# A nanobody against Bifidobacterium phosphoribosylglycinamide synthetase

A glutamate projects from a helix of Bifidobacterium phosphoribosylglycinamide synthetase, offering hydrogen-bond acceptors near a patch of largely nonpolar side chains. This surface is the target of the nanobody edited here. Each complex is a computed model, and each binding outcome is a prediction rather than a measurement.

Target sequence: MNITADTANKASELRPDIDLNDPKLGLKIAAERLSIVRYVFLVQIEDGIASAAQRASLEYADAVLIGWPETDSPEVADLDDAQLKIVREHMELMEGYIGKYSQMEHDGDLDGMTDTLIRITERVAEVRRLYQPDFPLPTFAEIRRVVQDEWDEDMGKIDPREDNPTAGEIEEETESADDAAGEGDQA

Starting nanobody: DVQLVESGGGLVQPGGSLRLSCAASGFTFGLLAMGWFRQAPGKEREFIGAILILSGFTFYAVSVKGRFTISRDNSKNTLYLQMNSLRPEDTAVYYCAALPLDYETPLSFQYWGQGTLVTVSS

Structure prediction before any mutation:
């Protein structure tokens, strides 16, 4: 189902001493999987100018991984059997997406990898949400909006004439245009 | 030679405000994120919030969301934590932390300040 050569090899290497009855196994494996997939993605985009979509996919994975808890942390919930079944379902979906992602990497399909990284991250976020319901997990949409706004601002530095309605009468006194705007502190 | 130095802690009454600063120096490499943590006596260290350096995206623990705000002044390489509507349970040592742009290591905060004490007491 979600088997690739790389995935099967990793599972085989981890299985000899893995306690399959550990109720927190999904928490540990989800973080490890997303960390690997994130690193693979980062290497693929490192040699070029990242698009807004690529940046957003990467930052979403980063946000879901930041501060990932140890399995014995008091913040980590003890899940019942129904919740563990849900964890397992998310993990199965995650592994299926990782299989597709590995093939896309082999094929050089960076756009496919970008979309699939989002799907993998969503599954890992759902696992984390079950184990850590109080941790502040952003959605991809929230990340995408911030990244897109920053991207549009960079592109807008070419033509400031498009500033909103020059109605003049509304904002003539405030600020504002001289201090706030146009501030590339890029070096 | 990397340093993070927190300042601005002190004694404040419930409902008050306080602004913490974290001066970063000696970083010769990029950062992926900076964040704030706190630790009350006898308790585990608690994540407060973080800022992703590239986009400026911020996110916060539920316990402080709406009351605390993280911001960063890139020109001074300083991270801020604005704390409003403070409560006695906010009493803790507050730590600044940084996550390097190191693509090969786990995404855990690797650099930490010494902490600054905030006491909220009536």
């Amino acid at each position: 189902m979600n088997i690739t050569a790389d995935t099967a090899n990793k599972a085989s290497e981890l299985r000899p001493d893995i306690d399959l009855n550990d109720p927190k196994l999904g928490l540990k494996i989800a973080a490890e999987r997303l960390s690997i997939v994130r690193y693979v993605f980062l290497v693929q985009i490192e040699d070029g100018i990242a698009s807004a979509a690529q940046r957003a996919s990467l930052e979403y994975a980063d946000a879901v991984l930041i501060g990932w808890p140890e399995t014995d942390s008091p913040e980590v919930a003890d899940l019942d059997d129904a919740q563990l079944k849900i964890v397992r379902e998310h993990m199965e979906l995650m592994e299926g997406y990782i299989g597709k992602y590995s093939q896309m990497e082999h094929d050089g399909d960076l756009d496919g990898m970008t979309d699939t990284l989002i799907r993998i991250t969503e599954r890992v976020a759902e696992v984390r949400r079950l184990y850590q319901p109080d941790f502040p997990l952003p959605t991809f949409a929230e990340i995408r909006r911030v990244v897109q706004d920053e991207w549009d601002e960079d592109m807008g530095k070419i033509d400031p004439r498009e500033d909103n309605p020059t109605a003049g009468e509304i904002e003539e006194e405030t600020e504002s245009a001289d201090d706030a705007a146009g501030e590339g502190d890029q070096a | 030679d990397v340093q993070l130095v927190e300042s601005g802690g002190g004694l404040v009454q419930p409902g008050g405000s306080l602004r913490l600063s974290c001066a970063a120096s000696g970083f010769t490499f990029g950062l992926l994120a900076m964040g704030w943590f706190r630790q009350a006596p006898g308790k585990e260290r608690e994540f407060i919030g973080a800022i992703l350096i590239l986009s400026g995206f911020t996110f916060y623990a539920v316990s402080v969301k709406g009351r605390f705000t993280i911001s960063r002044d890139n020109s001074k390489n300083t991270l801020y934590l604005q704390m409003n509507s403070l409560r006695p349970e906010d009493t803790a040592v507050y730590y600044c932390a940084a996550l390097p742009l190191d693509y090969e290591t786990p995404l855990s905060f690797q650099y930490w300040g010494q902490g600054t004490l905030v006491t909220v007491s009536s």

Residues are numbered sequentially along each chain, not by an antibody scheme. The glutamate, target E59, initially accepts a hydrogen bond from S55 in the binder's CDR2 loop. Binder F47 and F59 lie against target F135 and P136, while Y103 in CDR3 meets target Y39 and L42. Each mutant is made from, and compared with, the baseline, meaning the best design so far.

Mutant 1. With A33S in CDR1, computed binding goes up. The alanine only grazes target I66, whereas the serine hydrogen-bonds to target D62. The binder shifts, bringing its F37 against target G67 and its L52 against target D62 and A63, while its L32 and F109 lose contacts. The benefit may come from pairing a hydroxyl with a carboxylate, from the repacking, or both. A33S enters the baseline.

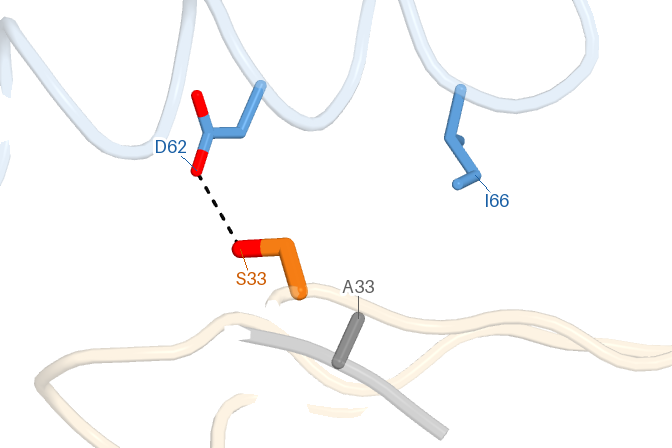
A33S is shown with the old side chain in gray, the new one in orange, and target D62 and I66 in blue. These views use one predicted model apiece and draw its polar contacts as dashes; some don't hold up in repeat predictions, and the text doesn't count them.

Mutant 2. Combining S33T, L54N, F57P and P100N, across all three binding loops, gives a far poorer predicted binder. The nanobody adopts a different pose. Its residue 33 leaves target D62 for E32 and I36, residue 54 leaves target R55 and E59 for L14, and residue 57 leaves the target patch around I143 for I98. Binder N100 has no stable partner. Losing the aromatic ring may matter, but the four effects cannot be separated.

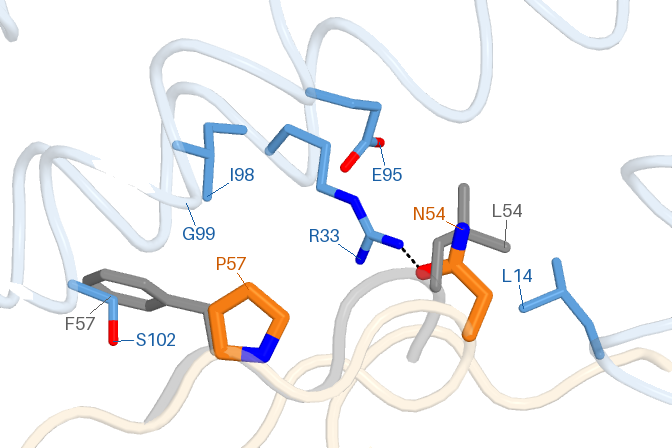
F57P and L54N are shown near target L14 and I98, with the old binder superposed on the new pose.

Mutant 3. S33K is predicted to diminish binding. Lysine replaces the serine's hydrogen bond with a salt bridge to target D62, but also brings its positive charge close to target R38. The pose shifts, and binder L99 loses target D62 and I66. Repulsion and extra length plausibly outweigh the new ion pair.

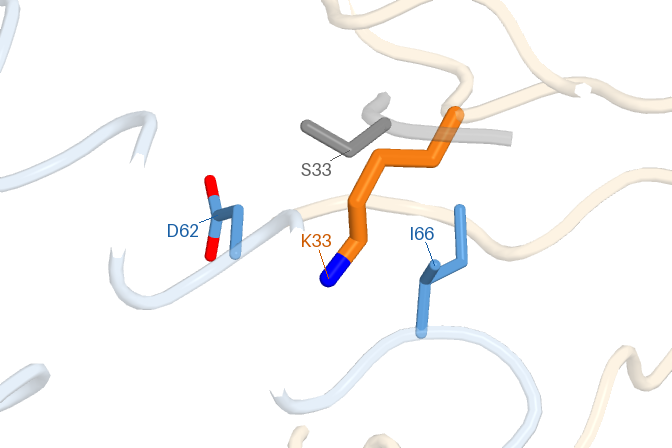
S33K is shown with target D62 and I66.

Mutant 4. S55N in CDR2 makes the nanobody far less likely to bind, by the model. The serine holds target E59 through both backbone and side-chain hydrogen bonds and rests against target V147. The mutant cannot be placed reliably, so a poor fit of the longer amide is only an inference.

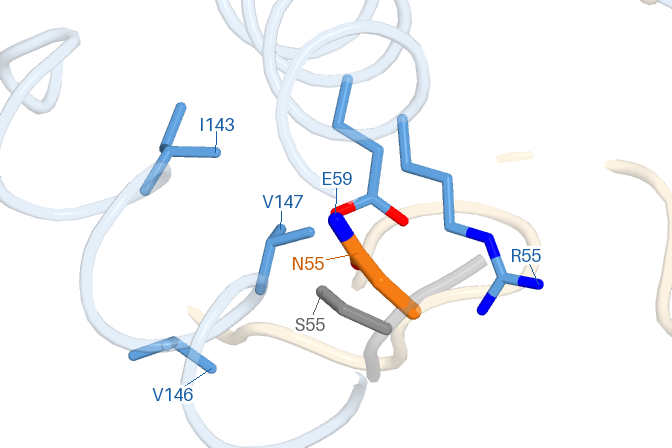
S55N is overlaid on the baseline pose beside target E59 and V147.

Mutant 5. L54R, also in CDR2, yields a better predicted binder. Arginine keeps the leucine's backbone hydrogen bond to target E59 and its contact with target R55, despite the like charge. Elsewhere, binder D102 gains contact with target Y39. A cation may suit this generally acidic surface, though the contacts do not clearly explain the gain. L54R joins A33S in the baseline.

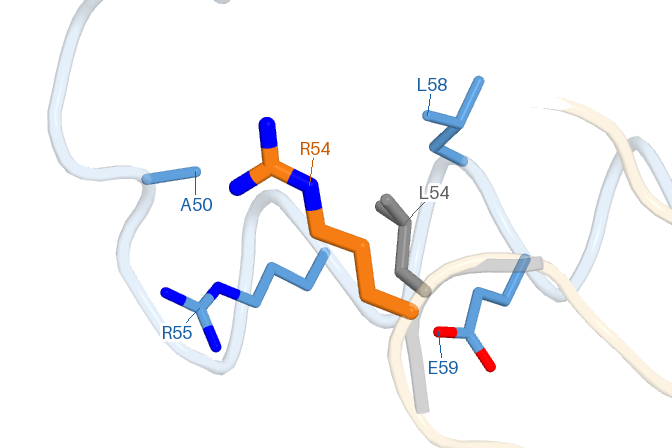
L54R is shown with target R55, L58 and E59.

Mutant 6. L99Q in CDR3 leaves computed binding about the same. Leucine lies against target R38, D62, L65 and I66. Glutamine keeps the I66 contact and hydrogen-bonds to the target backbone at L65 and G67, but the pose shifts and binder S33 loses its bond to target D62. Gains and losses appear to cancel, and the baseline keeps leucine.

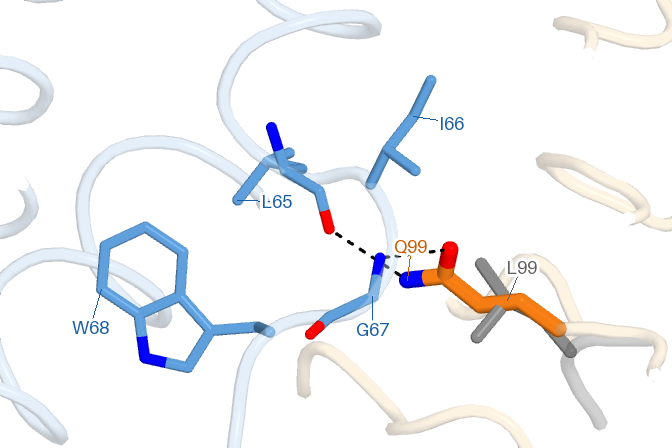
L99Q is shown near target L65, I66 and G67, with the old binder superposed on the new pose.

Mutant 7. F59R in CDR2 is predicted to be very harmful. The phenyl ring nestles among target A63, F135, P136 and P138, whereas the arginine mutant has no dependable placement. This nonpolar patch probably offers little to repay stripping water from a charged group.

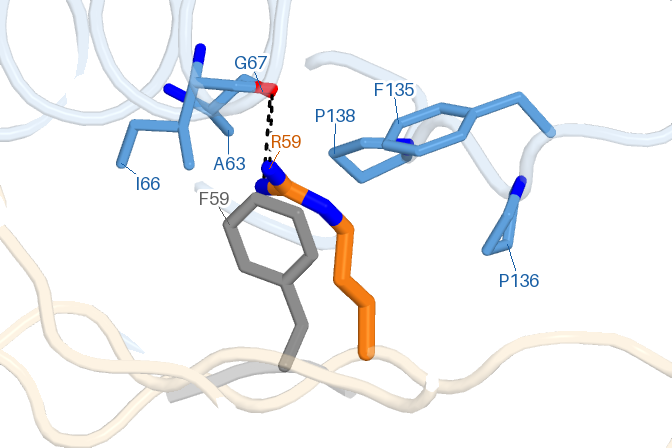
F59R is shown with target A63, F135, P136 and P138.

Mutant 8. Computed binding goes down with S55V and G56N in CDR2 plus D102N and Y103F in CDR3. Binder V55 still touches target E59 and V147 but makes neither of the serine's hydrogen bonds, and N56 only brushes target E150. Binder residue 102 lets go of target Y39, while residue 103 keeps Y39 but loses target I36. In the shifted pose, binder R54 gains a salt bridge to target E59 and S33 loses target D62. The missing hydrogen bonds are a plausible cause, although no edit is tested alone.

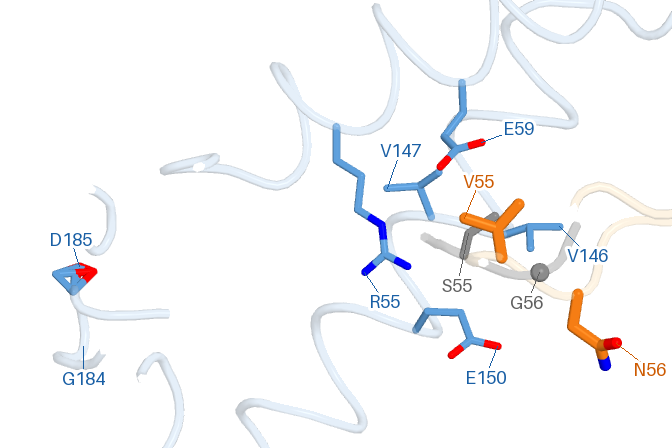
S55V and G56N are shown with target E59, V147 and E150.

Mutant 9. S33A, together with P100V, Y103F and P106G in CDR3, is predicted to boost binding greatly. Binder residue 33 trades its bond to target D62 for packing against I66, and residue 100 gives up a backbone hydrogen bond to target R38. Binder F103 gains a backbone hydrogen bond to target Y39, while G106 only skims the surface. The pose shifts, setting binder L32 against target R38 and D62. Removing two prolines may let CDR3 settle more comfortably, but the credit belongs to the set. All four edits are carried forward, undoing A33S.

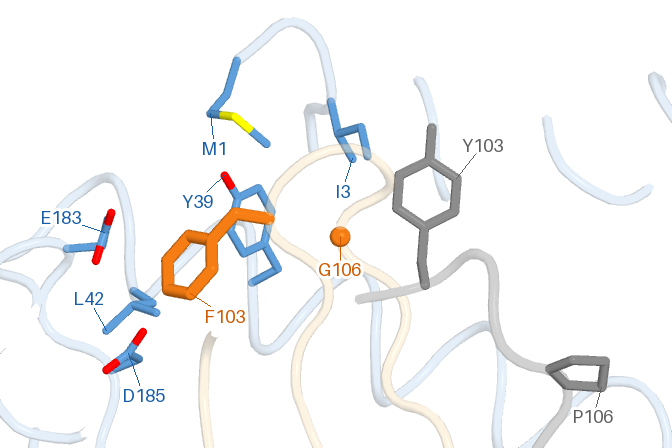
Y103F and P106G are shown near target I3, Y39 and L42, with the old binder superposed on the new pose.

Mutant 10. With F57K in CDR2, computed binding goes down steeply. Phenylalanine covers target P138, E142, I143 and V146, and with lysine the model finds no convincing pose. Although lysine could in principle pair with target E142, this patch seems to favor a broad nonpolar face.

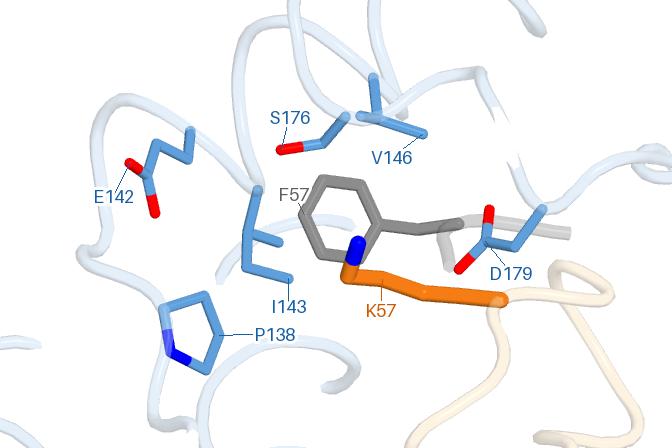
F57K is shown with target P138, E142, I143 and V146.

Mutant 11. Restoring the CDR3 tyrosine with F103Y is predicted to be harmless, with no clear gain. Both residues pack against target Y39 and form a backbone hydrogen bond to it. The hydroxyl thus seems unimportant, suggesting that mutant 9 owes its advance to its other edits. The baseline keeps F103.

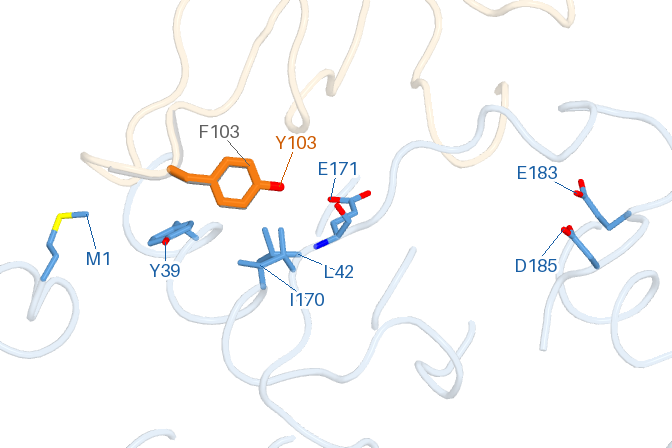
F103Y is shown with target Y39 and L42.

Mutant 12. R54Y is about as likely to bind as the baseline, by the model. Tyrosine removes the like-charge pairing with target R55 and reaches target V147 and E150, to no evident benefit. Leucine, arginine and tyrosine all preserve the backbone hydrogen bond to target E59, which may explain why such different side chains fit. Arginine stays.

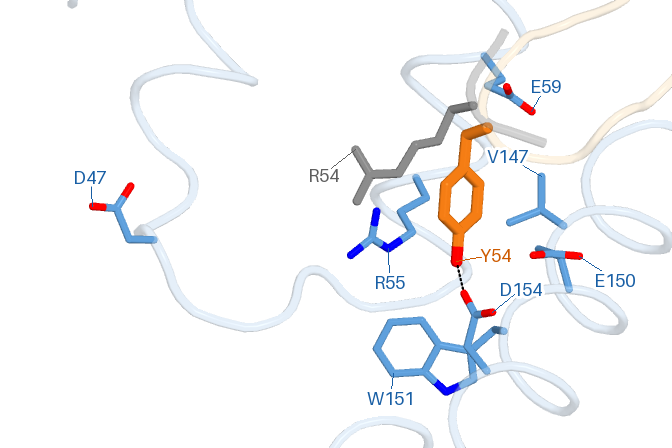
R54Y is shown with target R55, E59, V147 and E150.

Mutant 13. T28H, L31I and M34I in CDR1, with L99W in CDR3, make a poorer predicted binder. The CDR1 positions have little or no target contact before or after. Tryptophan keeps the leucine's contacts with target D62 and L65 and adds I66, but the pose shifts, binder R54 loses target E59, and binder F103 loses its packing against target Y39. The bulky indole may displace the binder, though indirect effects of the CDR1 edits remain possible.

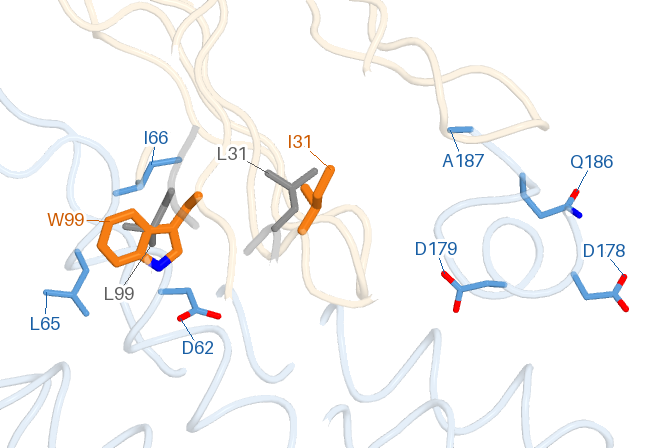
L99W and L31I are shown with target D62, L65 and I66.

Mutant 14. S55E is predicted to diminish binding severely. The serine donates hydrogen bonds to target E59, and no trustworthy pose emerges with glutamate in its place. A longer side chain without the hydroxyl probably fits poorly, and facing carboxylates would add repulsion.

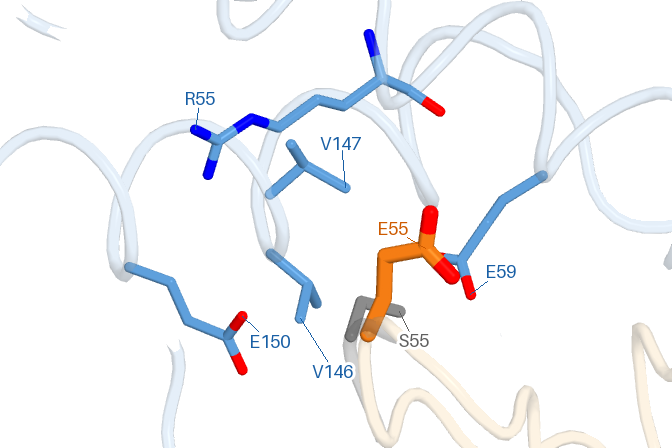
S55E is overlaid on the baseline pose beside target R55, E59 and E150.

Mutant 15. S55N, now tried on the current baseline, again gives a far poorer predicted binder. This time the complex can be modelled: asparagine touches target E59 and V147, but both hydrogen bonds to E59 are gone, and binder F59 loses target F135. Polarity alone apparently cannot replace the serine's compact geometry.

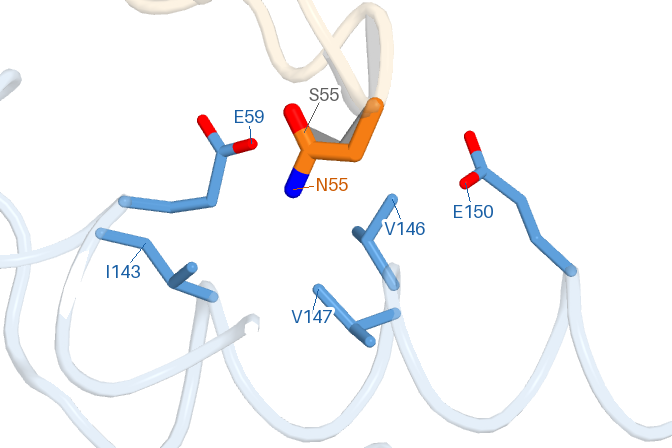
S55N is shown with target E59, V146 and V147.

Mutant 16. F29N in CDR1 leaves computed binding essentially unchanged. Neither side chain makes lasting contact with the target, which probably explains the indifference. The edit is not kept.

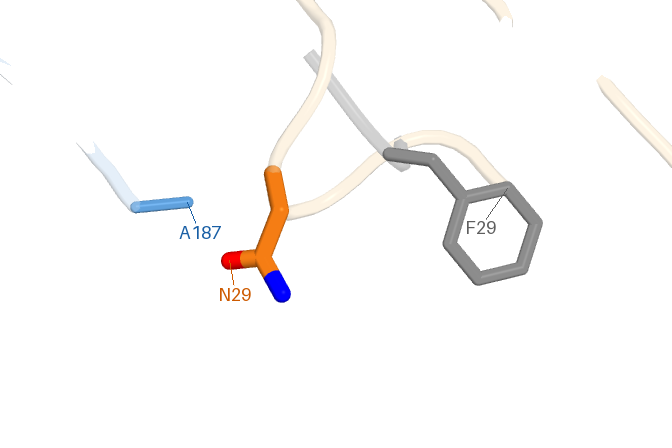
F29N is shown with target A187.

The best design overall is mutant 9, which differs from the start by L54R, P100V, Y103F and P106G. It is a far better predicted binder than the starting nanobody, and its interface is modelled with confidence.

Final nanobody: DVQLVESGGGLVQPGGSLRLSCAASGFTFGLLAMGWFRQAPGKEREFIGAILIRSGFTFYAVSVKGRFTISRDNSKNTLYLQMNSLRPEDTAVYYCAALVLDFETGLSFQYWGQGTLVTVSS

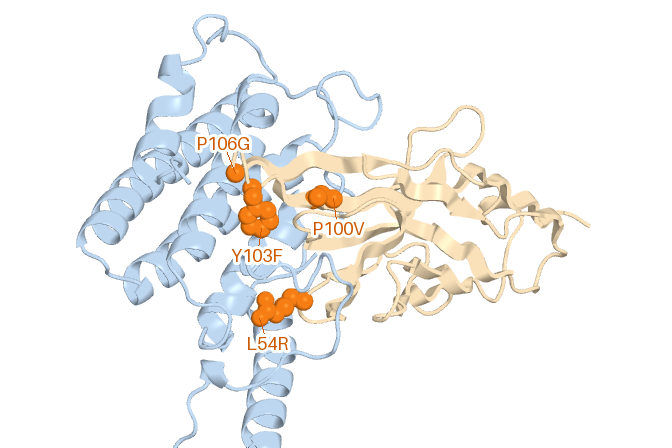
The final complex shows the target in pale blue and the binder in pale orange, with side chains that differ from the start as orange spheres.

For this target, the predictions favor an interface anchored by CDR2: serine at binder position 55 to hydrogen-bond with target E59, and phenylalanines at 57 and 59 to cover the target surface around F135, P138 and I143. Binder position 54 accepts arginine or tyrosine, with its backbone bonded to target E59.

Around that core, they favor a small residue at binder position 33, leucine or glutamine at 99, and phenylalanine or tyrosine at 103 against target Y39. Valine at 100 and glycine at 106 are supported only in combination, alongside alanine at 33. The changes to avoid, by the model, are a larger side chain at binder position 55, lysine at 33, and a positive charge in place of either CDR2 phenylalanine.